# A minibinder against a thioesterase, swap by swap

Our starting design was a 93-residue minibinder, modelled with its fourth strand lying along a strand of its target, a thioesterase from Alcaligenaceae. Every structure and binding verdict here came from computation, with nothing measured.

The target: MDNFCLPADLAGSFSNGIHSFSFAMRWGDMDMLGHLNNTVYFRAMEEARIEFINAIRPYFEAGTGVVVGHLSCDFLRPMNYPGNALVMHELTRIGRSSMEHKITIEKEGEPGVVYASARSVLVLSNLATGRSCSWSEQMREVIQQLFSQD

The starting binder: GTVTVEVTVDSENGIVDVKVTVDDEGDHVEIDLEFNYYDIISVEVTVRQDDLTVKVKVKRDPDEGTLTVTVYVDKDKNGEIDPDPIAVIVLHQ

Binder residues D39, I41, S42, E44 and T46 made a ladder of backbone hydrogen bonds to the target stretch from V68 to F75. Beside it, the binder's L33, V43, V45 and V47 covered two target rings, F42 on a helix and F75 on the strand. We call the best design so far the reference; each step was made from it and compared with it.

## V43->Y and K59->E

Binder V43, on the pairing strand, rested against target F42, while K59, on strand 5, had no lasting contact. This variant kept about the same predicted affinity. The tyrosine met target L71 instead, perhaps trading one hydrophobic contact for another.

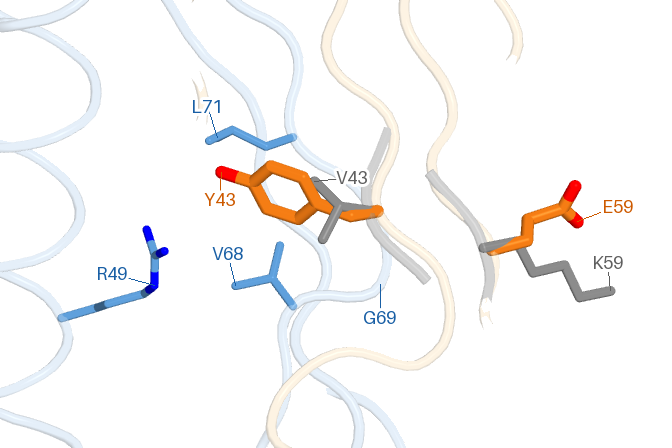
V43->Y and K59->E with target R49, V68, G69 and L71, the old binder overlaid on the new pose, with old side chains gray, new ones orange and target residues blue. Each close-up shows one of several predicted models, with close polar atoms joined by dashes; the text follows the consensus of the predictions, so the two can differ.

## R48->Y and K59->E

Further along the strand, binder R48 only grazed target F75. With its swap joined to K59->E, recognition was predicted to continue essentially unaltered. Y48 lay against target D74 and L76 and formed a backbone hydrogen bond with F75, so extra contacts did not guarantee a gain.

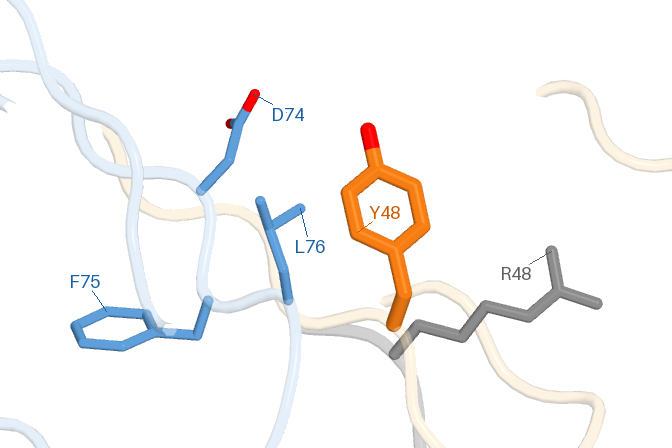
R48->Y beside target D74, F75 and L76.

## S42->T and R48->M

Binder S42 bonded to the backbone of target G69 and L71 and also to H70, whereas R48 contributed little contact. The computed verdict on swapping both was unfavorable. No reliable pose emerged. Threonine's extra methyl may have crowded target H70, but neither swap was tested alone.

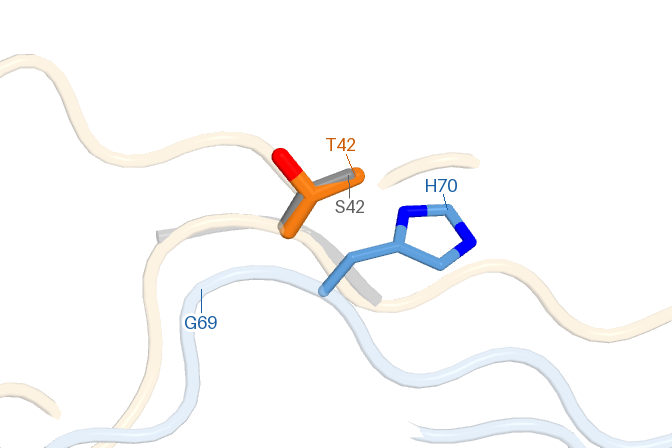
S42->T with target G69 and H70.

## E30->V and D39->S

Binder E30, on strand 3, brushed target N38; loop residue D39 bonded to target V68 and sat near the target's negatively charged E46. The prediction: no real change in binding. Serine kept the backbone bond and removed the like charge, suggesting that the repulsion had cost little.

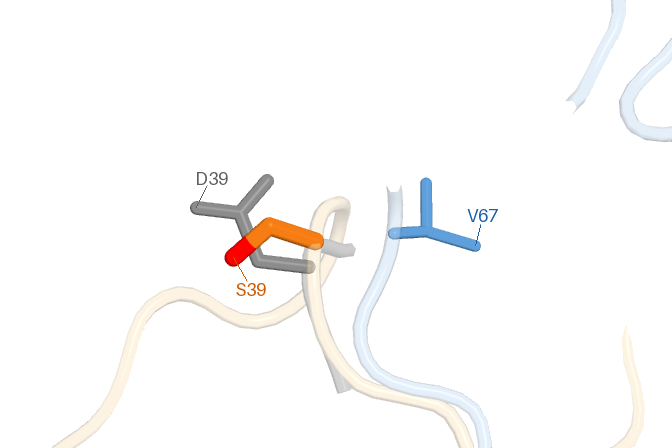
D39->S near target V67.

## I31->V and V43->M

Binder I31 skimmed target N38, and V43 leaned on target F42. The doubly swapped binder roughly held its modelled affinity. V31 stayed marginal and M43 only just reached target L71, so valine's contact at position 43 seemed dispensable here.

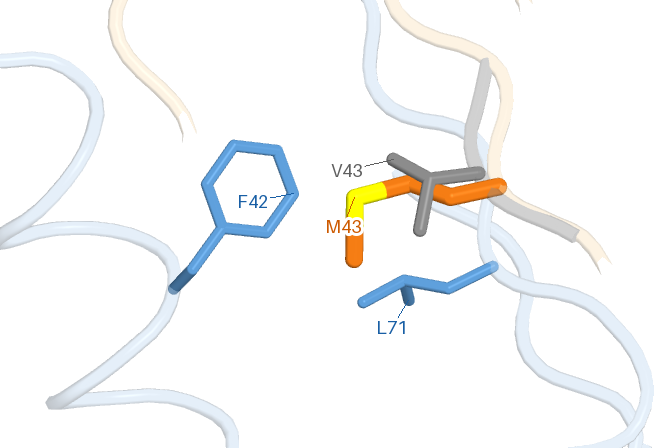
V43->M with target F42 and L71.

## I31->M and L33->F

On strand 3, the binder's peripheral I31 changed along with L33, which touched target F42. Recognition was expected to stay much as it was. M31 remained peripheral, while F33 kept the contact and added a backbone hydrogen bond to target T39. Apparently either hydrophobic side chain fitted.

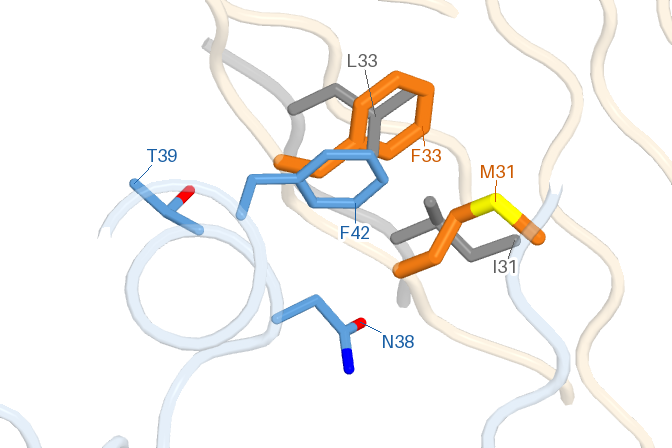
L33->F and I31->M with target N38, T39 and F42.

## R48->Y and I81->L

The reference was still the starting binder, with R48 hardly reaching target F75 and loop residue I81 making no steady contact. For this pair, the predicted verdict was favorable, and it became the reference.

Y48 again met target D74 and L76 and bonded to the F75 backbone, plausibly securing the end of the strand pairing with a broad ring. L81 found no target partner. The contacts did not explain why tyrosine fared better with I81->L than with K59->E, so the credit went to the pair.

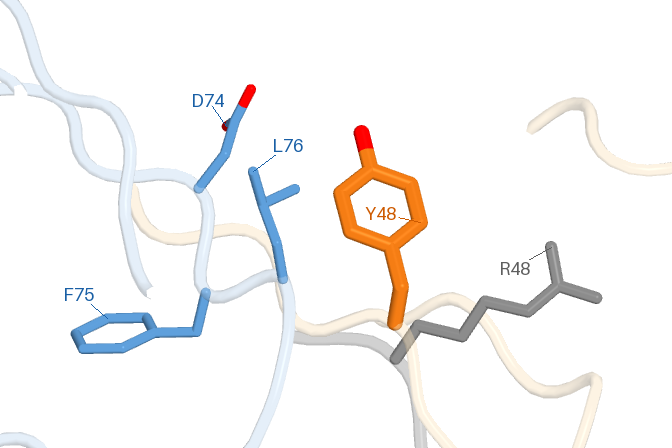
R48->Y against target D74, F75 and L76.

## V43->Y and D51->G

Binder V43 sat against target F42, and D51 occupied a loop with no persistent target contact. The result: a worse binder by prediction, with no dependable pose. Since V43->Y had been tolerated earlier, glycine may have loosened the loop, although the reference had changed too.

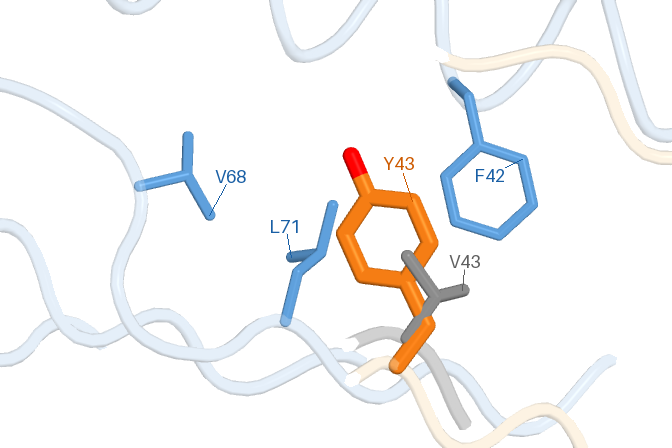
V43->Y among target F42, V68 and L71.

## V45->K and T46->P

Binder V45 bridged target F42 and F75, while T46 bonded to target C73, D74 and F75. This variant lost a great deal of predicted affinity and could not be placed with confidence. Either swap could have been responsible: lysine brings charge into a greasy patch, and proline lacks the backbone NH that strand pairing needs.

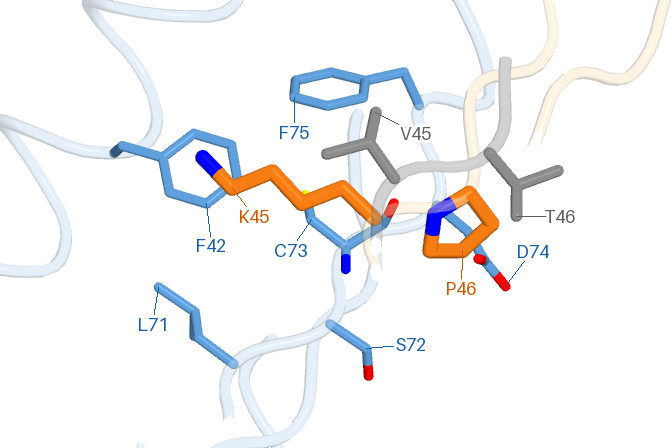
V45->K and T46->P laid onto the earlier pose, with target F42 and L71 through F75.

## I41->R and T53->I

Binder I41, in the loop before the pairing strand, touched target G69 and bonded to the V68 backbone; T53, on strand 5, had no regular partner on the target. With both swapped, recognition was predicted to improve, and both were carried forward.

R41 kept the same contacts, I53 made none, and binder I40 newly reached target L71. The loop may have settled differently, or isoleucine may have steadied its strand; the two effects were not separated.

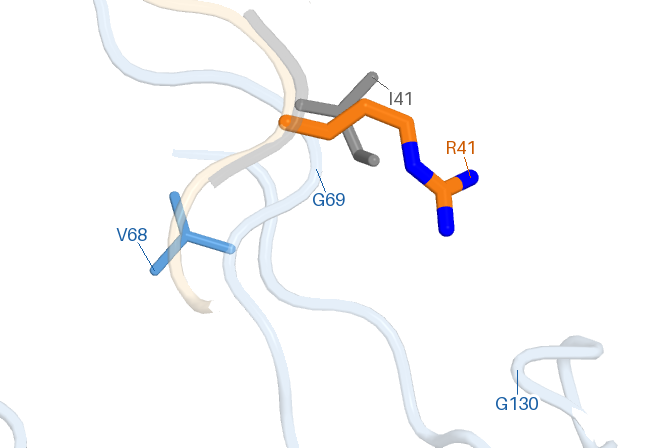
I41->R with target V68, G69 and G130.

## V29->Q and V43->Y

Binder V29, on strand 3, had no stable target contact, and V43 still lay on target F42. Here the computed verdict was strongly favorable, giving a new reference.

Y43 now spanned both target F42 and L71, while Q29 stayed out of contact. Binder L33 moved from target F42 to N38, binder E34 engaged target N38 and T39, and binder D39 and R41 lost their backbone bonds to target V68. The ring plausibly filled space between helix and strand, but its earlier neutral and unfavorable showings suggested that any benefit depended on the accompanying swaps.

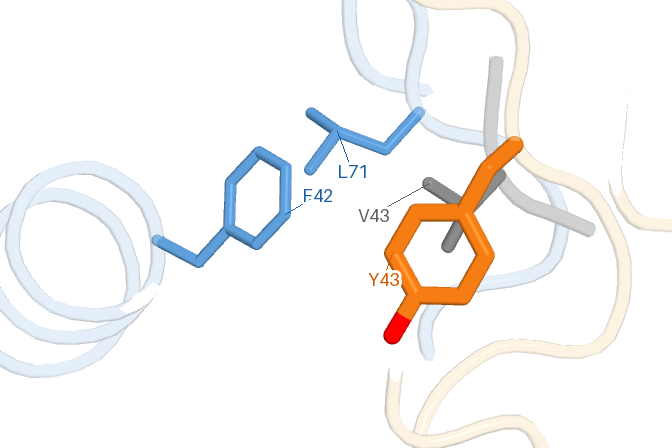
V43->Y with target F42 and L71.

## S42->H and Y43->R

Binder S42 hydrogen-bonded to target H70 and L71, and Y43 covered target F42 and L71. The prediction for replacing both: a far worse binder. No trustworthy pose remained. Histidine may have been too bulky for the serine's place, and arginine too polar for the tyrosine's.

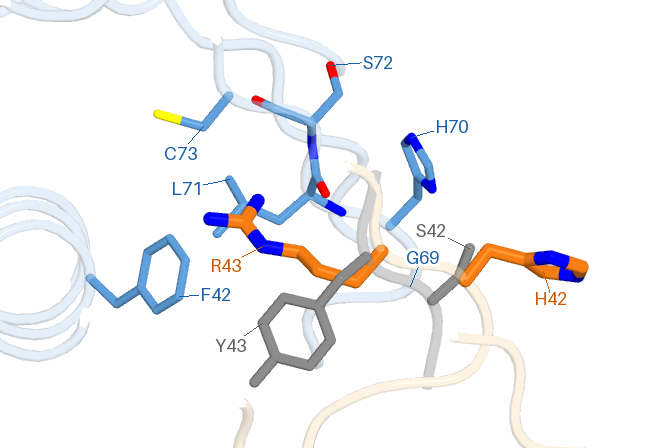
S42->H and Y43->R laid onto the earlier pose, with target F42 and G69 through C73.

## Y43->M and Y48->I

These binder tyrosines touched target F42 and L71, and target D74 through L76, respectively. Without them, the binder lost much of its computed affinity. M43 reached only target F42, and I48 kept only the backbone bond to F75. The lost ring surfaces probably outweighed new contacts made by binder E44 and T46.

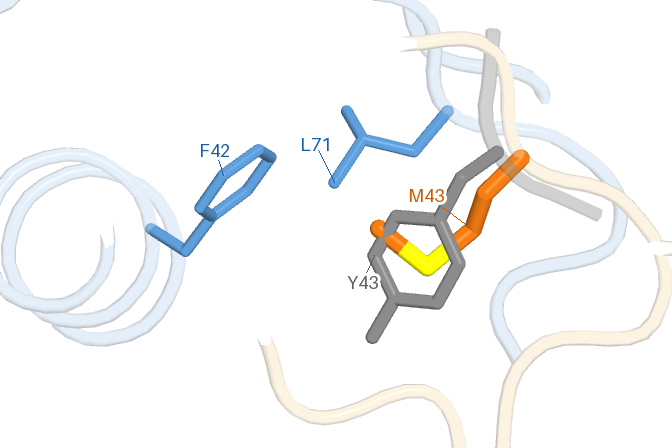
Y43->M beside target F42 and L71.

## L33->N and T46->K

Binder L33 lay against target N38, and T46 paired with target C73 and F75. After these swaps, recognition was expected to deteriorate sharply. The pose was uncertain, leaving no contacts to interpret. Both new residues favor strands less than those they replaced, which may have weakened the binder's sheet.

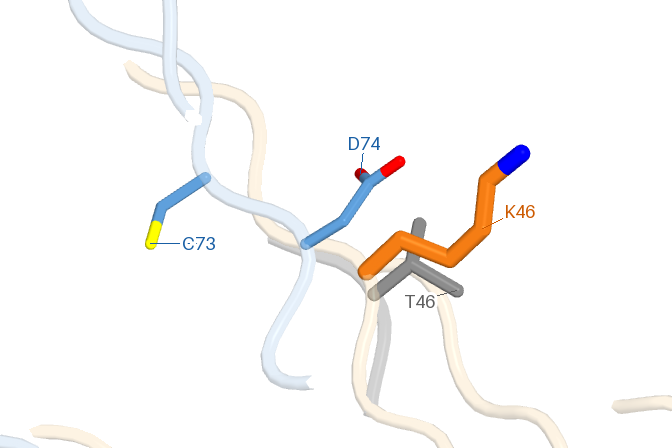
T46->K with target C73 and D74.

## T46->I and Y48->R

Binder T46 held the backbone of target C73 and F75, with Y48 next along against D74 and L76. The modelled verdict on this pair was strongly unfavorable.

The pairing slipped by two residues: I46 now bonded to target L71 and C73, and R48 to C73 and F75. R48 also formed a salt bridge with target D74, which may have encouraged the slip without repaying the contacts lost on strand 3.

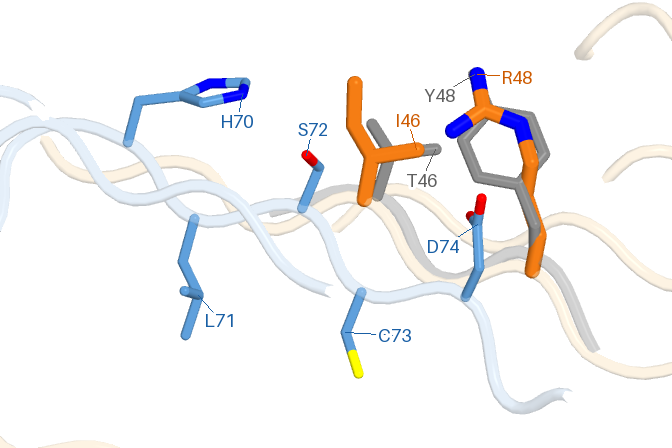
T46->I and Y48->R with target H70 through D74, the old binder overlaid on the new pose.

## E44->N and V47->F

Binder E44 paired with target L71 and C73 and touched S72, while V47 met target F75. The computed outcome: a much worse binder. Both new residues kept those contacts, but binder I40 lost touch with target H70, and S42 lost its backbone bond there. The bulky phenylalanine may have tilted the strand, though the contacts hardly explained so large a drop.

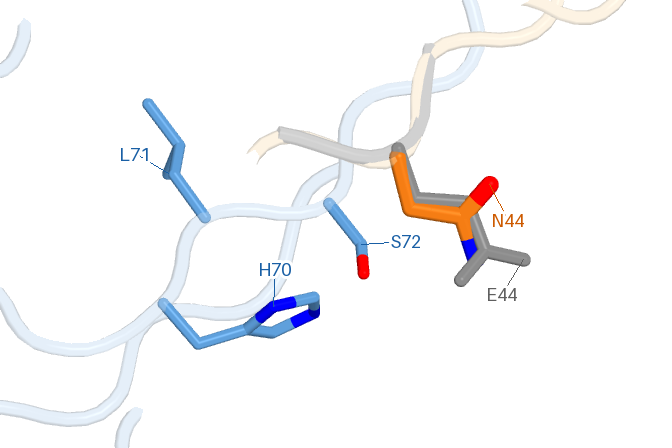
E44->N with target H70, L71 and S72.

## E44->L and Y48->V

Binder E44 lay over target S72, and Y48 over target D74 and L76. This variant lost predicted affinity. L44 preserved the glutamate's contacts, whereas V48 retained only the backbone bond to target F75. Valine was probably too short to replace the ring, though losing the glutamate may also have mattered.

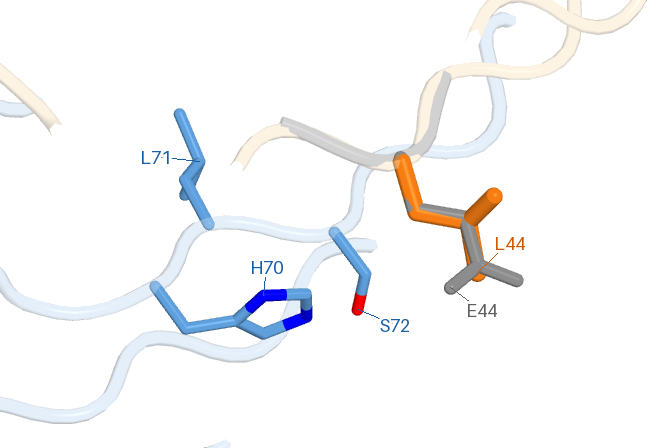
E44->L with target H70, L71 and S72.

## The resulting design

The best design carried R48->Y, I81->L, I41->R, T53->I, V29->Q and V43->Y. It had a confidently modelled interface and was predicted to bind far better than the start.

Its sequence: GTVTVEVTVDSENGIVDVKVTVDDEGDHQEIDLEFNYYDIRSYEVTVYQDDLIVKVKVKRDPDEGTLTVTVYVDKDKNGELDPDPIAVIVLHQ

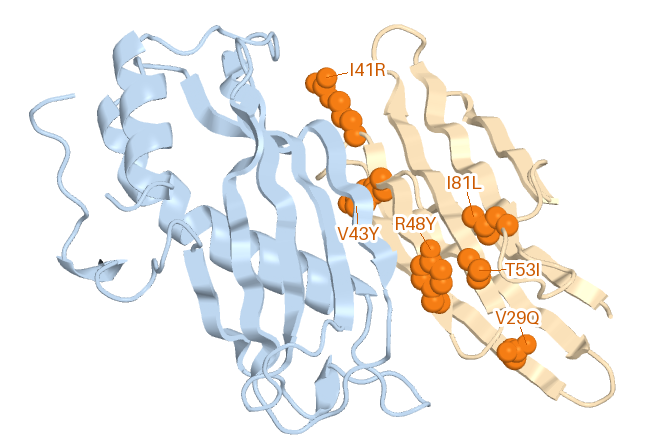
The whole final complex, target pale blue and binder pale orange, with side chains changed from the start as orange spheres.

So what did this target want? The predictions favored a binder strand whose positions 42, 44, 46 and 48 paired with the target backbone from H70 to F75. They favored tyrosine at binder position 43, across target F42 and L71, and at 48, against target D74 and L76, although each brought a gain only in certain company. Between them, the binder's compact V45 and V47 met target F75. Binder I40 added hydrophobic contact beside the strand, and L33 through F35 covered the target helix.

The predictions also favored leaving binder S42, E44 and T46 alone, since every variant that changed one fell behind. Because swaps came in pairs, the warnings remained tentative: avoid proline in the pairing strand, positive charge at 43, 45 or 46, extra bulk at 47, and giving up the tyrosines once they are seated.